The starting design is an 88-residue minibinder with three helices, modelled against an NFACT RNA-binding domain-containing protein from a viral metagenome.

Target sequence: MKTFNFNNLNIKVGASAKENWNILSESKPYHLFFHLSSFPSCFVILECNEDTIINNDMLQECANICKSNTKYRNMKNIKVDYTYCENVTKEKNVGEVSYKSNRKVKQIQI

Starting binder sequence: MSYLTEEDLEAIREALTELAEYLLELYQSGTISEEEYLEALRVIGDWKAAVSEQEPGEEDSPEFDEAYERFLAMMDRLQDNYNFKQRF

Structure prediction before any mutation:
Amino acid sequence: MKTFNFNNLNIKVGASAKENWNILSESKPYHLFFHLSSFPSCFVILECNEDTIINNDMLQECANICKSNTKYRNMKNIKVDYTYCENVTKEKNVGEVSYKSNRKVKQIQI
Amino acid sequence: MSYLTEEDLEAIREALTELAEYLLELYQSGTISEEEYLEALRVIGDWKAAVSEQEPGEEDSPEFDEAYERFLAMMDRLQDNYNFKQRF
């Protein structure tokens, strides 16, 4: 697991399928989840507070961290999904998740 | 942003192979139609071919970029219509 800090908020990055599930399980519903949209990806979780106003700089930082920790870091125009952790559900196999509502998933292209 | 290396191109090929295996599972379970499955395989195949023709360490060719854009459009349609698994 890697941990970063941005504006006094922790950012966690999973380094394995199991670690990805663990950081998701330990998250709060109002934390933000990041994952590459079209490729296999580490999970990135921004441990924001309930009242944190999320701005583009925070989104860009987390998306860049997500992309940079994957095999696809040199691709241009990659889309990164983000959604609140409450919208993310574990699937049967370790490291696999799905979204409860696709409409709640937003994307940032970097 | 750096130009893609041979290792980067191989990672893309591997990801596309894994995606094709997952789409087969979705087709076999009846989640996506035969028409959707065959079209997705064609889009994946076109981008795999463009990846194989792309020169490592050089600017992406127009053919690579066009195939990538078609791939992204396909993924957007599938993800809008279906609840895809997200994986490591």
């Amino acid at each position: 697991m890697k941990t970063f800090n941005f504006n006094n908020l922790n950012i966690k990055v999973g380094a394995s399928a199991k670690e990805n599930w663990n950081i998701l399980s330990e998250s709060k519903p109002y934390h933000l989840f990041f994952h590459l949209s079209s490729f296999p990806s580490c999970f990135v979780i921004l441990e924001c507070n309930e009242d944190t106003i999320i701005n583009n700089d925070m989104l860009q930082e987390c998306a860049n961290i997500c992309k940079s920790n994957t095999k696809y870091r040199n691709m241009k125009n990659i889309k990164v999904d983000y959604t609140y952790c409450e919208n993310v559900t574990k699937e049967k196999n370790v490291g696999e998740v799905s979204y409860k509502s696709n409409r709640k998933v937003k994307q940032i292209q970097i | 942003m750096s130009y893609l290396t041979e290792e980067d191109l191989e990672a893309i090929r591997e990801a596309l192979t894994e995606l094709a295996e997952y789409l087969l599972e979705l087709y076999q379970s009846g989640t996506i139609s035969e028409e959707e499955y065959l079209e997705a395989l064609r889009v994946i195949g076109d981008w795999k071919a463009a990846v194989s023709e792309q020169e490592p360490g050089e600017e992406d060719s127009p053919e690579f970029d066009e195939a990538y854009e078609r791939f992204l459009a396909m993924m957007d349609r599938l993800q809008d219509n279906y609840n895809f698994k997200q994986r490591f």

The binder's first helix lies along the target loop running from K71 to K76. Its third helix passes target S37, S38, N77 and K79, and its C-terminal tail runs beside target H35, V97 and Y99. All structures and binding effects described here are computed, and none has been measured in a laboratory.

## Round 1: E14F

Binder E14, in the first helix, forms a salt bridge with target K71. With E14F, predicted binding is essentially unchanged. The phenylalanine finds no lasting partner, while binder A11 picks up contacts with target Y72. The salt bridge appears dispensable, perhaps because surrounding water weakens it. The starting design stays.

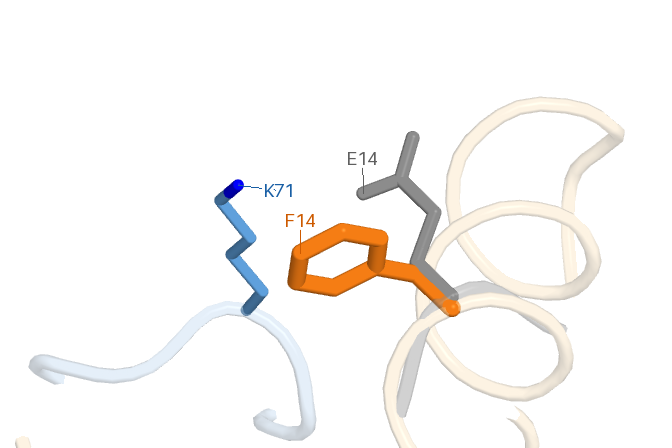
E14F beside target K71, with the old side chain in gray, the new one in orange and the target in blue. In every panel, a dashed line is a polar contact in that particular model; the discussion ignores those that don't recur across predictions.

## Round 2: D8S

Binder D8, also in the first helix, packs against target N74 and hydrogen-bonds to it. The D8S mutant ranks about level with the starting design and is not kept. The binder shifts on the target, but serine preserves both interactions with N74. A small polar group seems sufficient here, with or without a charge.

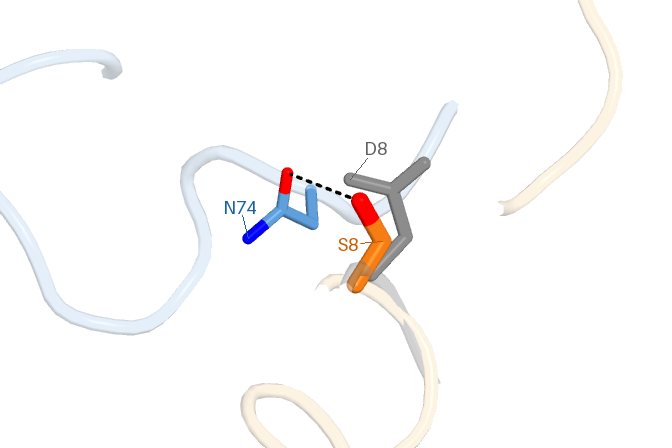
D8S near target N74, with the earlier binder overlaid on the new pose.

## Round 3: D8F

D8F replaces the same aspartate, the partner of target N74, with an aromatic ring. This is predicted to diminish binding greatly, and the mutation is dropped. The ring leans on target Y72 and M75 but cannot make the hydrogen bond, and binder L4 loses its contacts with target N74 and M75. Since serine was tolerated, the likely problem is bulk combined with the loss of polarity.

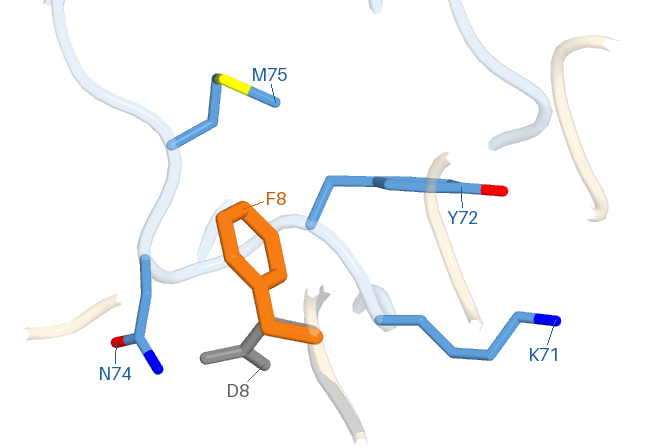
D8F among target K71, Y72, N74 and M75.

## Round 4: Q79S

In the third helix, binder Q79 hydrogen-bonds to target S37 and, through its own backbone, to target N102. Q79S leaves predicted binding about where it was, so glutamine stays. The pose moves, and the serine rests against target S38 without those hydrogen bonds. They may contribute little, or new packing between the first helix and target K71 and N74 may compensate.

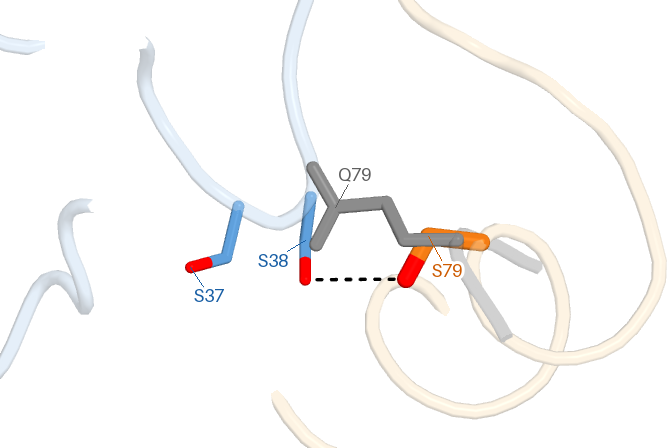
Q79S beside target S37 and S38, with the earlier binder superimposed on the new pose.

## Round 5: A11L

Binder A11 sits in the first helix against target K71. Enlarged by A11L, the design is predicted to bind worse and is set aside. Leucine still touches K71, but binder M1, L4 and W47 lose contacts while others form. The bigger side chain may disturb how the helix seats against this loop.

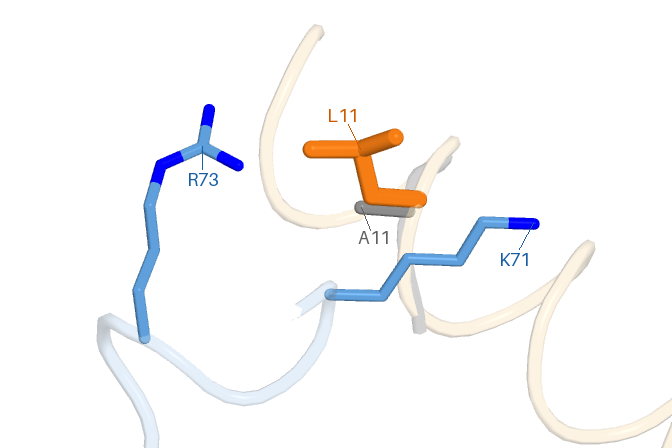
A11L near target K71 and R73, with the earlier binder overlaid on the new pose.

## Round 6: Q86K

In the tail, binder Q86 packs against target H35, V97 and Y99, and its backbone hydrogen-bonds to that of V97. With Q86K, predicted binding is improved. Lysine keeps all of this and adds a salt bridge to target D81 and a hydrogen bond to the backbone of target S37. It probably suits the site because its hydrocarbon stem can pack while its charged tip reaches polar partners. The Q86K mutant becomes the best design so far.

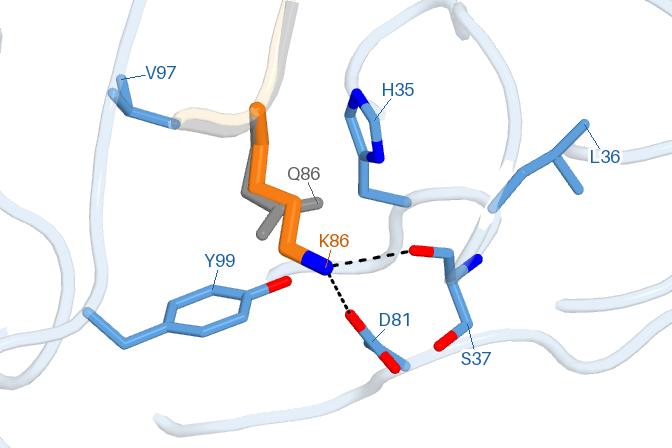
Q86K surrounded by target H35, S37, D81, V97 and Y99.

## Round 7: Y68F

Binder Y68, in the third helix, packs against target M75 and hydrogen-bonds to the backbone at target K76 and N77. Y68F removes its hydroxyl. The mutant scores much the same as the best design so far and is not adopted. The hydrogen bonds disappear, but the ring lies against target F39, M75 and N77, suggesting that aromatic packing can do the job alone.

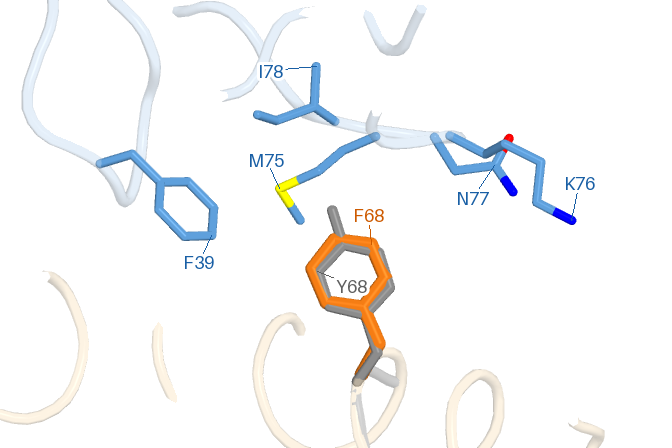
Y68F with target F39, M75, K76 and N77.

## Round 8: E18M

Binder E18, in the first helix, only grazes target P40. After E18M, predicted binding is effectively unchanged, and glutamate is retained. Methionine makes just as little contact, so its greater hydrophobicity probably has nothing to work with.

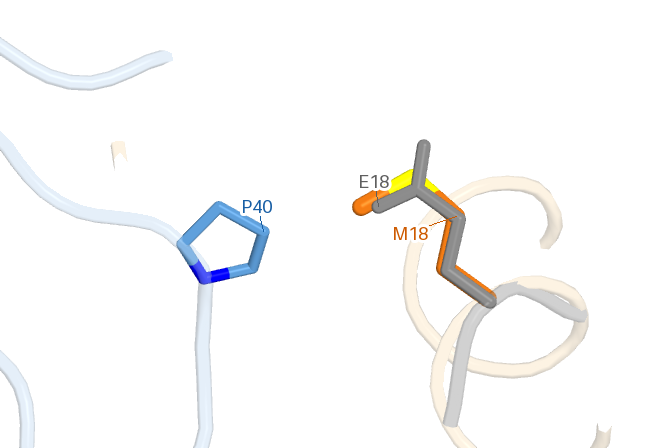
E18M near target P40.

## Round 9: G57N

Binder G57 lies in the loop between the second and third helices, with no consistent target contact. G57N is predicted to boost binding. Asparagine makes no lasting contact either, but the first helix resettles: binder I12 meets target N74, and binder A15 and E18 meet target K71. Meanwhile, the hydrogen bond from binder D8 to target N74 is lost. Similar shifts came with no gain in earlier rounds, so the contacts do not explain the result, though replacing a flexible glycine might steady the loop. The best design so far now carries Q86K and G57N.

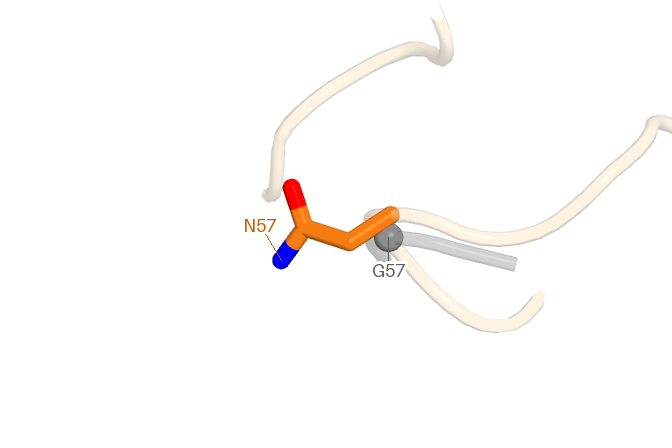
G57N, with the earlier binder overlaid on the new pose and no target residue close enough to draw.

## Round 10: F71Y

Binder F71, in the third helix, packs against target F39 and M75. Adding a hydroxyl through F71Y makes the design inferior by the score, so phenylalanine stays. Tyrosine gains a hydrogen bond to the backbone of target S38 and still touches F39, but loses M75. The new bond probably fails to repay the disturbed hydrophobic packing.

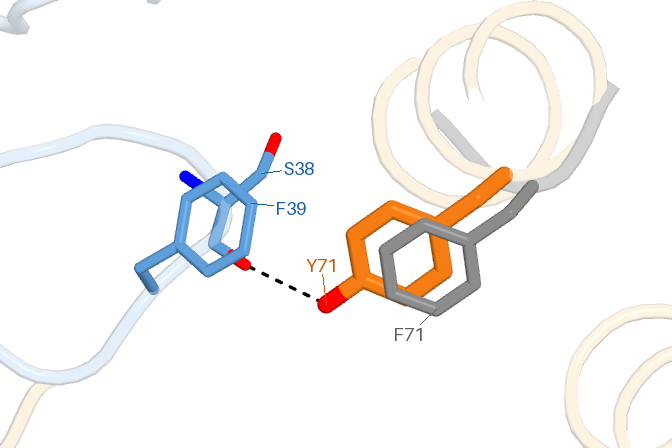
F71Y beside target S38 and F39, with the earlier binder superimposed on the new pose.

## Round 11: L19P

From the first helix, binder L19 rests on target F39 and Y72. With L19P, predicted binding is reduced, and the mutation is discarded. Proline loses F39 and hardly reaches Y72. It also lacks the backbone NH needed for regular helical hydrogen bonding, so lost packing and a strained helix may both contribute.

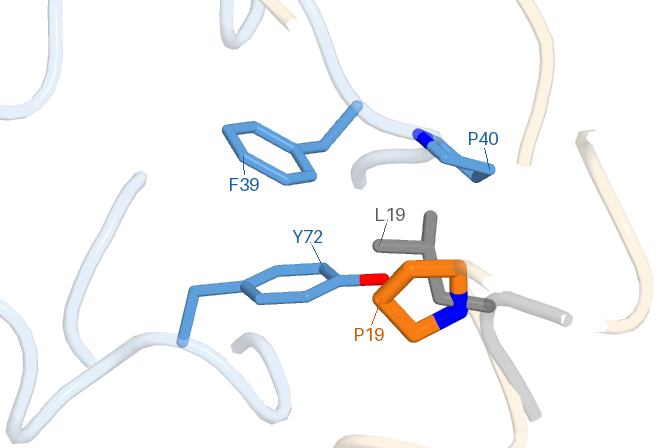
L19P with target F39, P40 and Y72.

## Round 12: N83G

Binder N83, just past the third helix, makes only glancing contact with target N102. The N83G mutant ranks lower than the best design so far and is not kept. Glycine has no persistent partner on the target. With so little contact to lose, the cause may be a change in the shape or flexibility of the link to the tail.

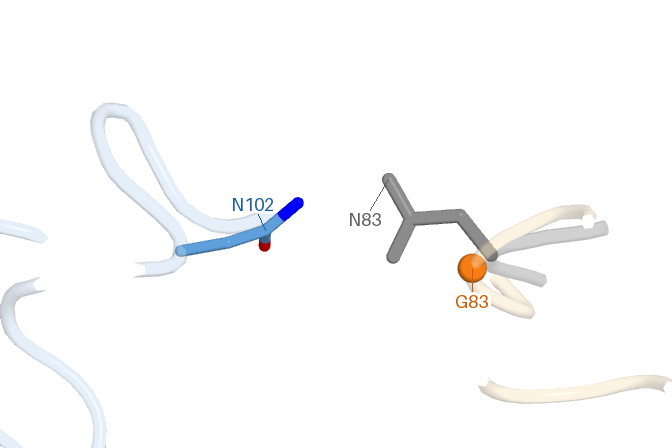
N83G near target N102.

## Round 13: M75G

The binder's own M75, in the third helix, packs against target S38 and F39. M75G is predicted to bind far worse and is rejected. Without a side chain, the position no longer holds any contact with the target. The mutation probably leaves a gap over F39, and glycine may also loosen the helix.

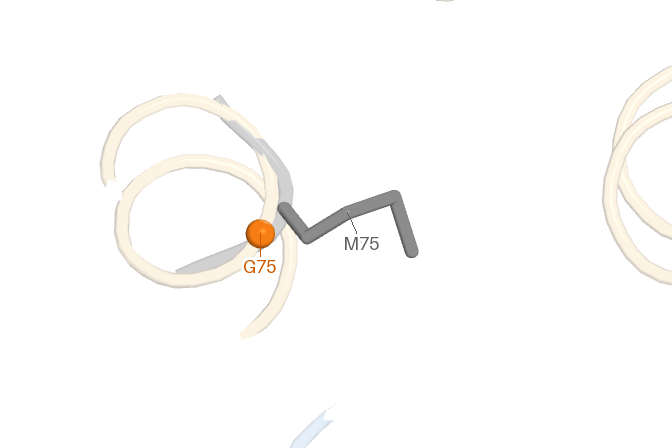
Binder M75G, with the earlier binder overlaid on the new pose and no target residue near enough to show.

## Round 14: K85V

In the tail, binder K85 forms salt bridges with target E91 and E96. K85V makes no clear difference to predicted binding, and lysine remains. Valine touches both glutamates but cannot pair with their charges. These salt bridges therefore seem to add little, possibly because water competes for them.

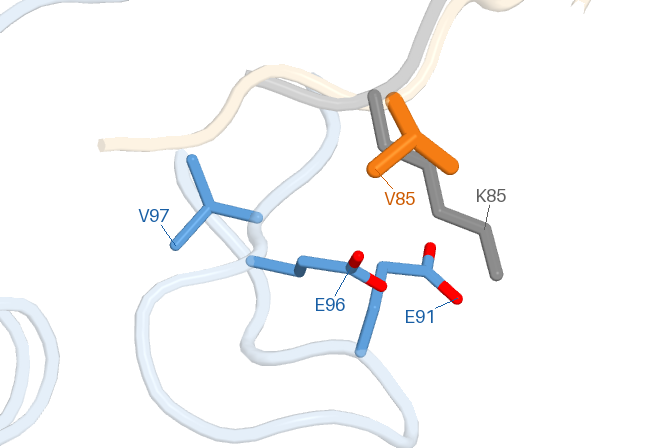
K85V next to target E91, E96 and V97.

## Round 15: L72Q

Binder L72, in the third helix, lies against target F39 and N77. By the score, L72Q is roughly equal to the best design so far, and it is not carried forward. Glutamine gives up that packing and hydrogen-bonds to the backbone of N77. The position seems to border both nonpolar and polar surface, so one interaction may offset the other.

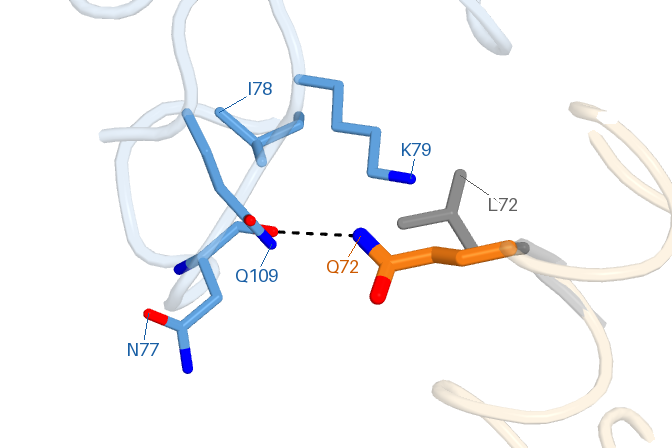
L72Q near target N77, I78 and K79, with the earlier binder superimposed on the new pose.

## Round 16: K86L

Binder K86 packs against target H35, V97 and Y99 while its tip engages target D81 and the S37 backbone. With K86L, predicted binding is sharply reduced, so lysine stays. The pose shifts, and although leucine keeps the packing and the backbone bond to V97, and even reaches target F33, both polar contacts of the tip are gone. Together with the glutamine result, this suggests that the site needs a polar end group, preferably a positive one.

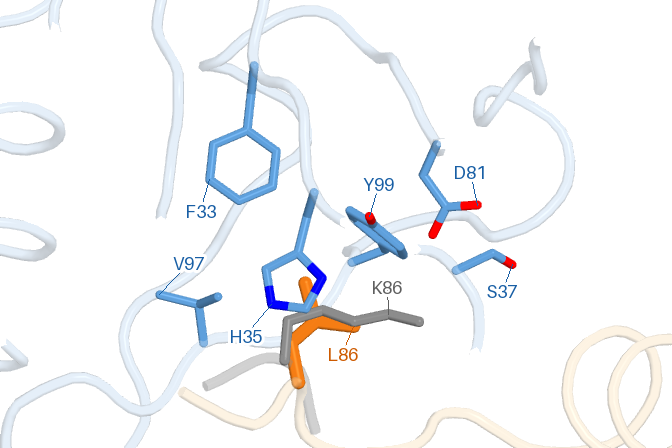
K86L among target F33, H35, S37, D81, V97 and Y99.

## Round 17: N83F

N83F puts an aromatic ring in place of the binder asparagine that brushes target N102. The design is predicted to bind worse, and the mutation is dropped. The ring does pack against N102, so the contacts offer no clear explanation. Since glycine also ranked lower, asparagine may favor a local backbone shape that neither replacement supports as well.

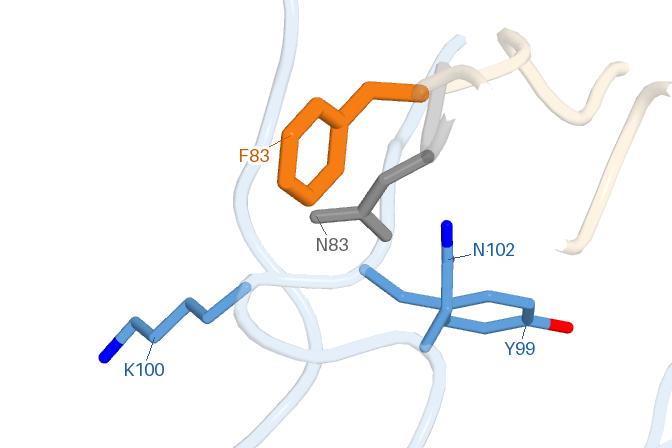
N83F with target Y99, K100 and N102.

## The resulting design

The best design overall carries Q86K and G57N. It ranks higher than the starting design, and its interface is predicted with confidence.

Final binder sequence: MSYLTEEDLEAIREALTELAEYLLELYQSGTISEEEYLEALRVIGDWKAAVSEQEPNEEDSPEFDEAYERFLAMMDRLQDNYNFKKRF

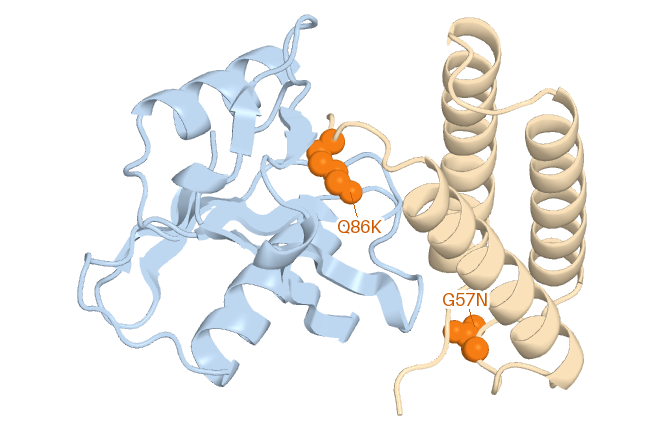
The final complex, with the target in pale blue, the binder in pale orange and the mutated side chains as orange spheres.

## What this target wants from a binder

The predictions favor lysine at binder position 86, where a long, positively charged side chain can pack against target H35, V97 and Y99 and reach target D81. Binder R87 extends the tail's backbone hydrogen bonding, and binder F88 packs against target A15, S16, A17 and C42, though neither was varied.

Around target F39, the predictions favor hydrophobic side chains on intact helices: binder L19, F71 and M75. Along the target loop from K71 to N74, they favor a small polar residue at binder position 8 and a small one at 11. Asparagine is preferred at binder positions 57 and 83, for reasons the contacts leave open. Binder positions 14, 18, 68, 72, 79 and 85 each tolerated the replacement tried, even where it cost a salt bridge or hydrogen bond.

The changes to avoid in the binder, by these predictions, are above all leucine at 86, phenylalanine at 8 and glycine at 75. Smaller penalties come with leucine at 11, proline at 19, tyrosine at 71, and glycine or phenylalanine at 83.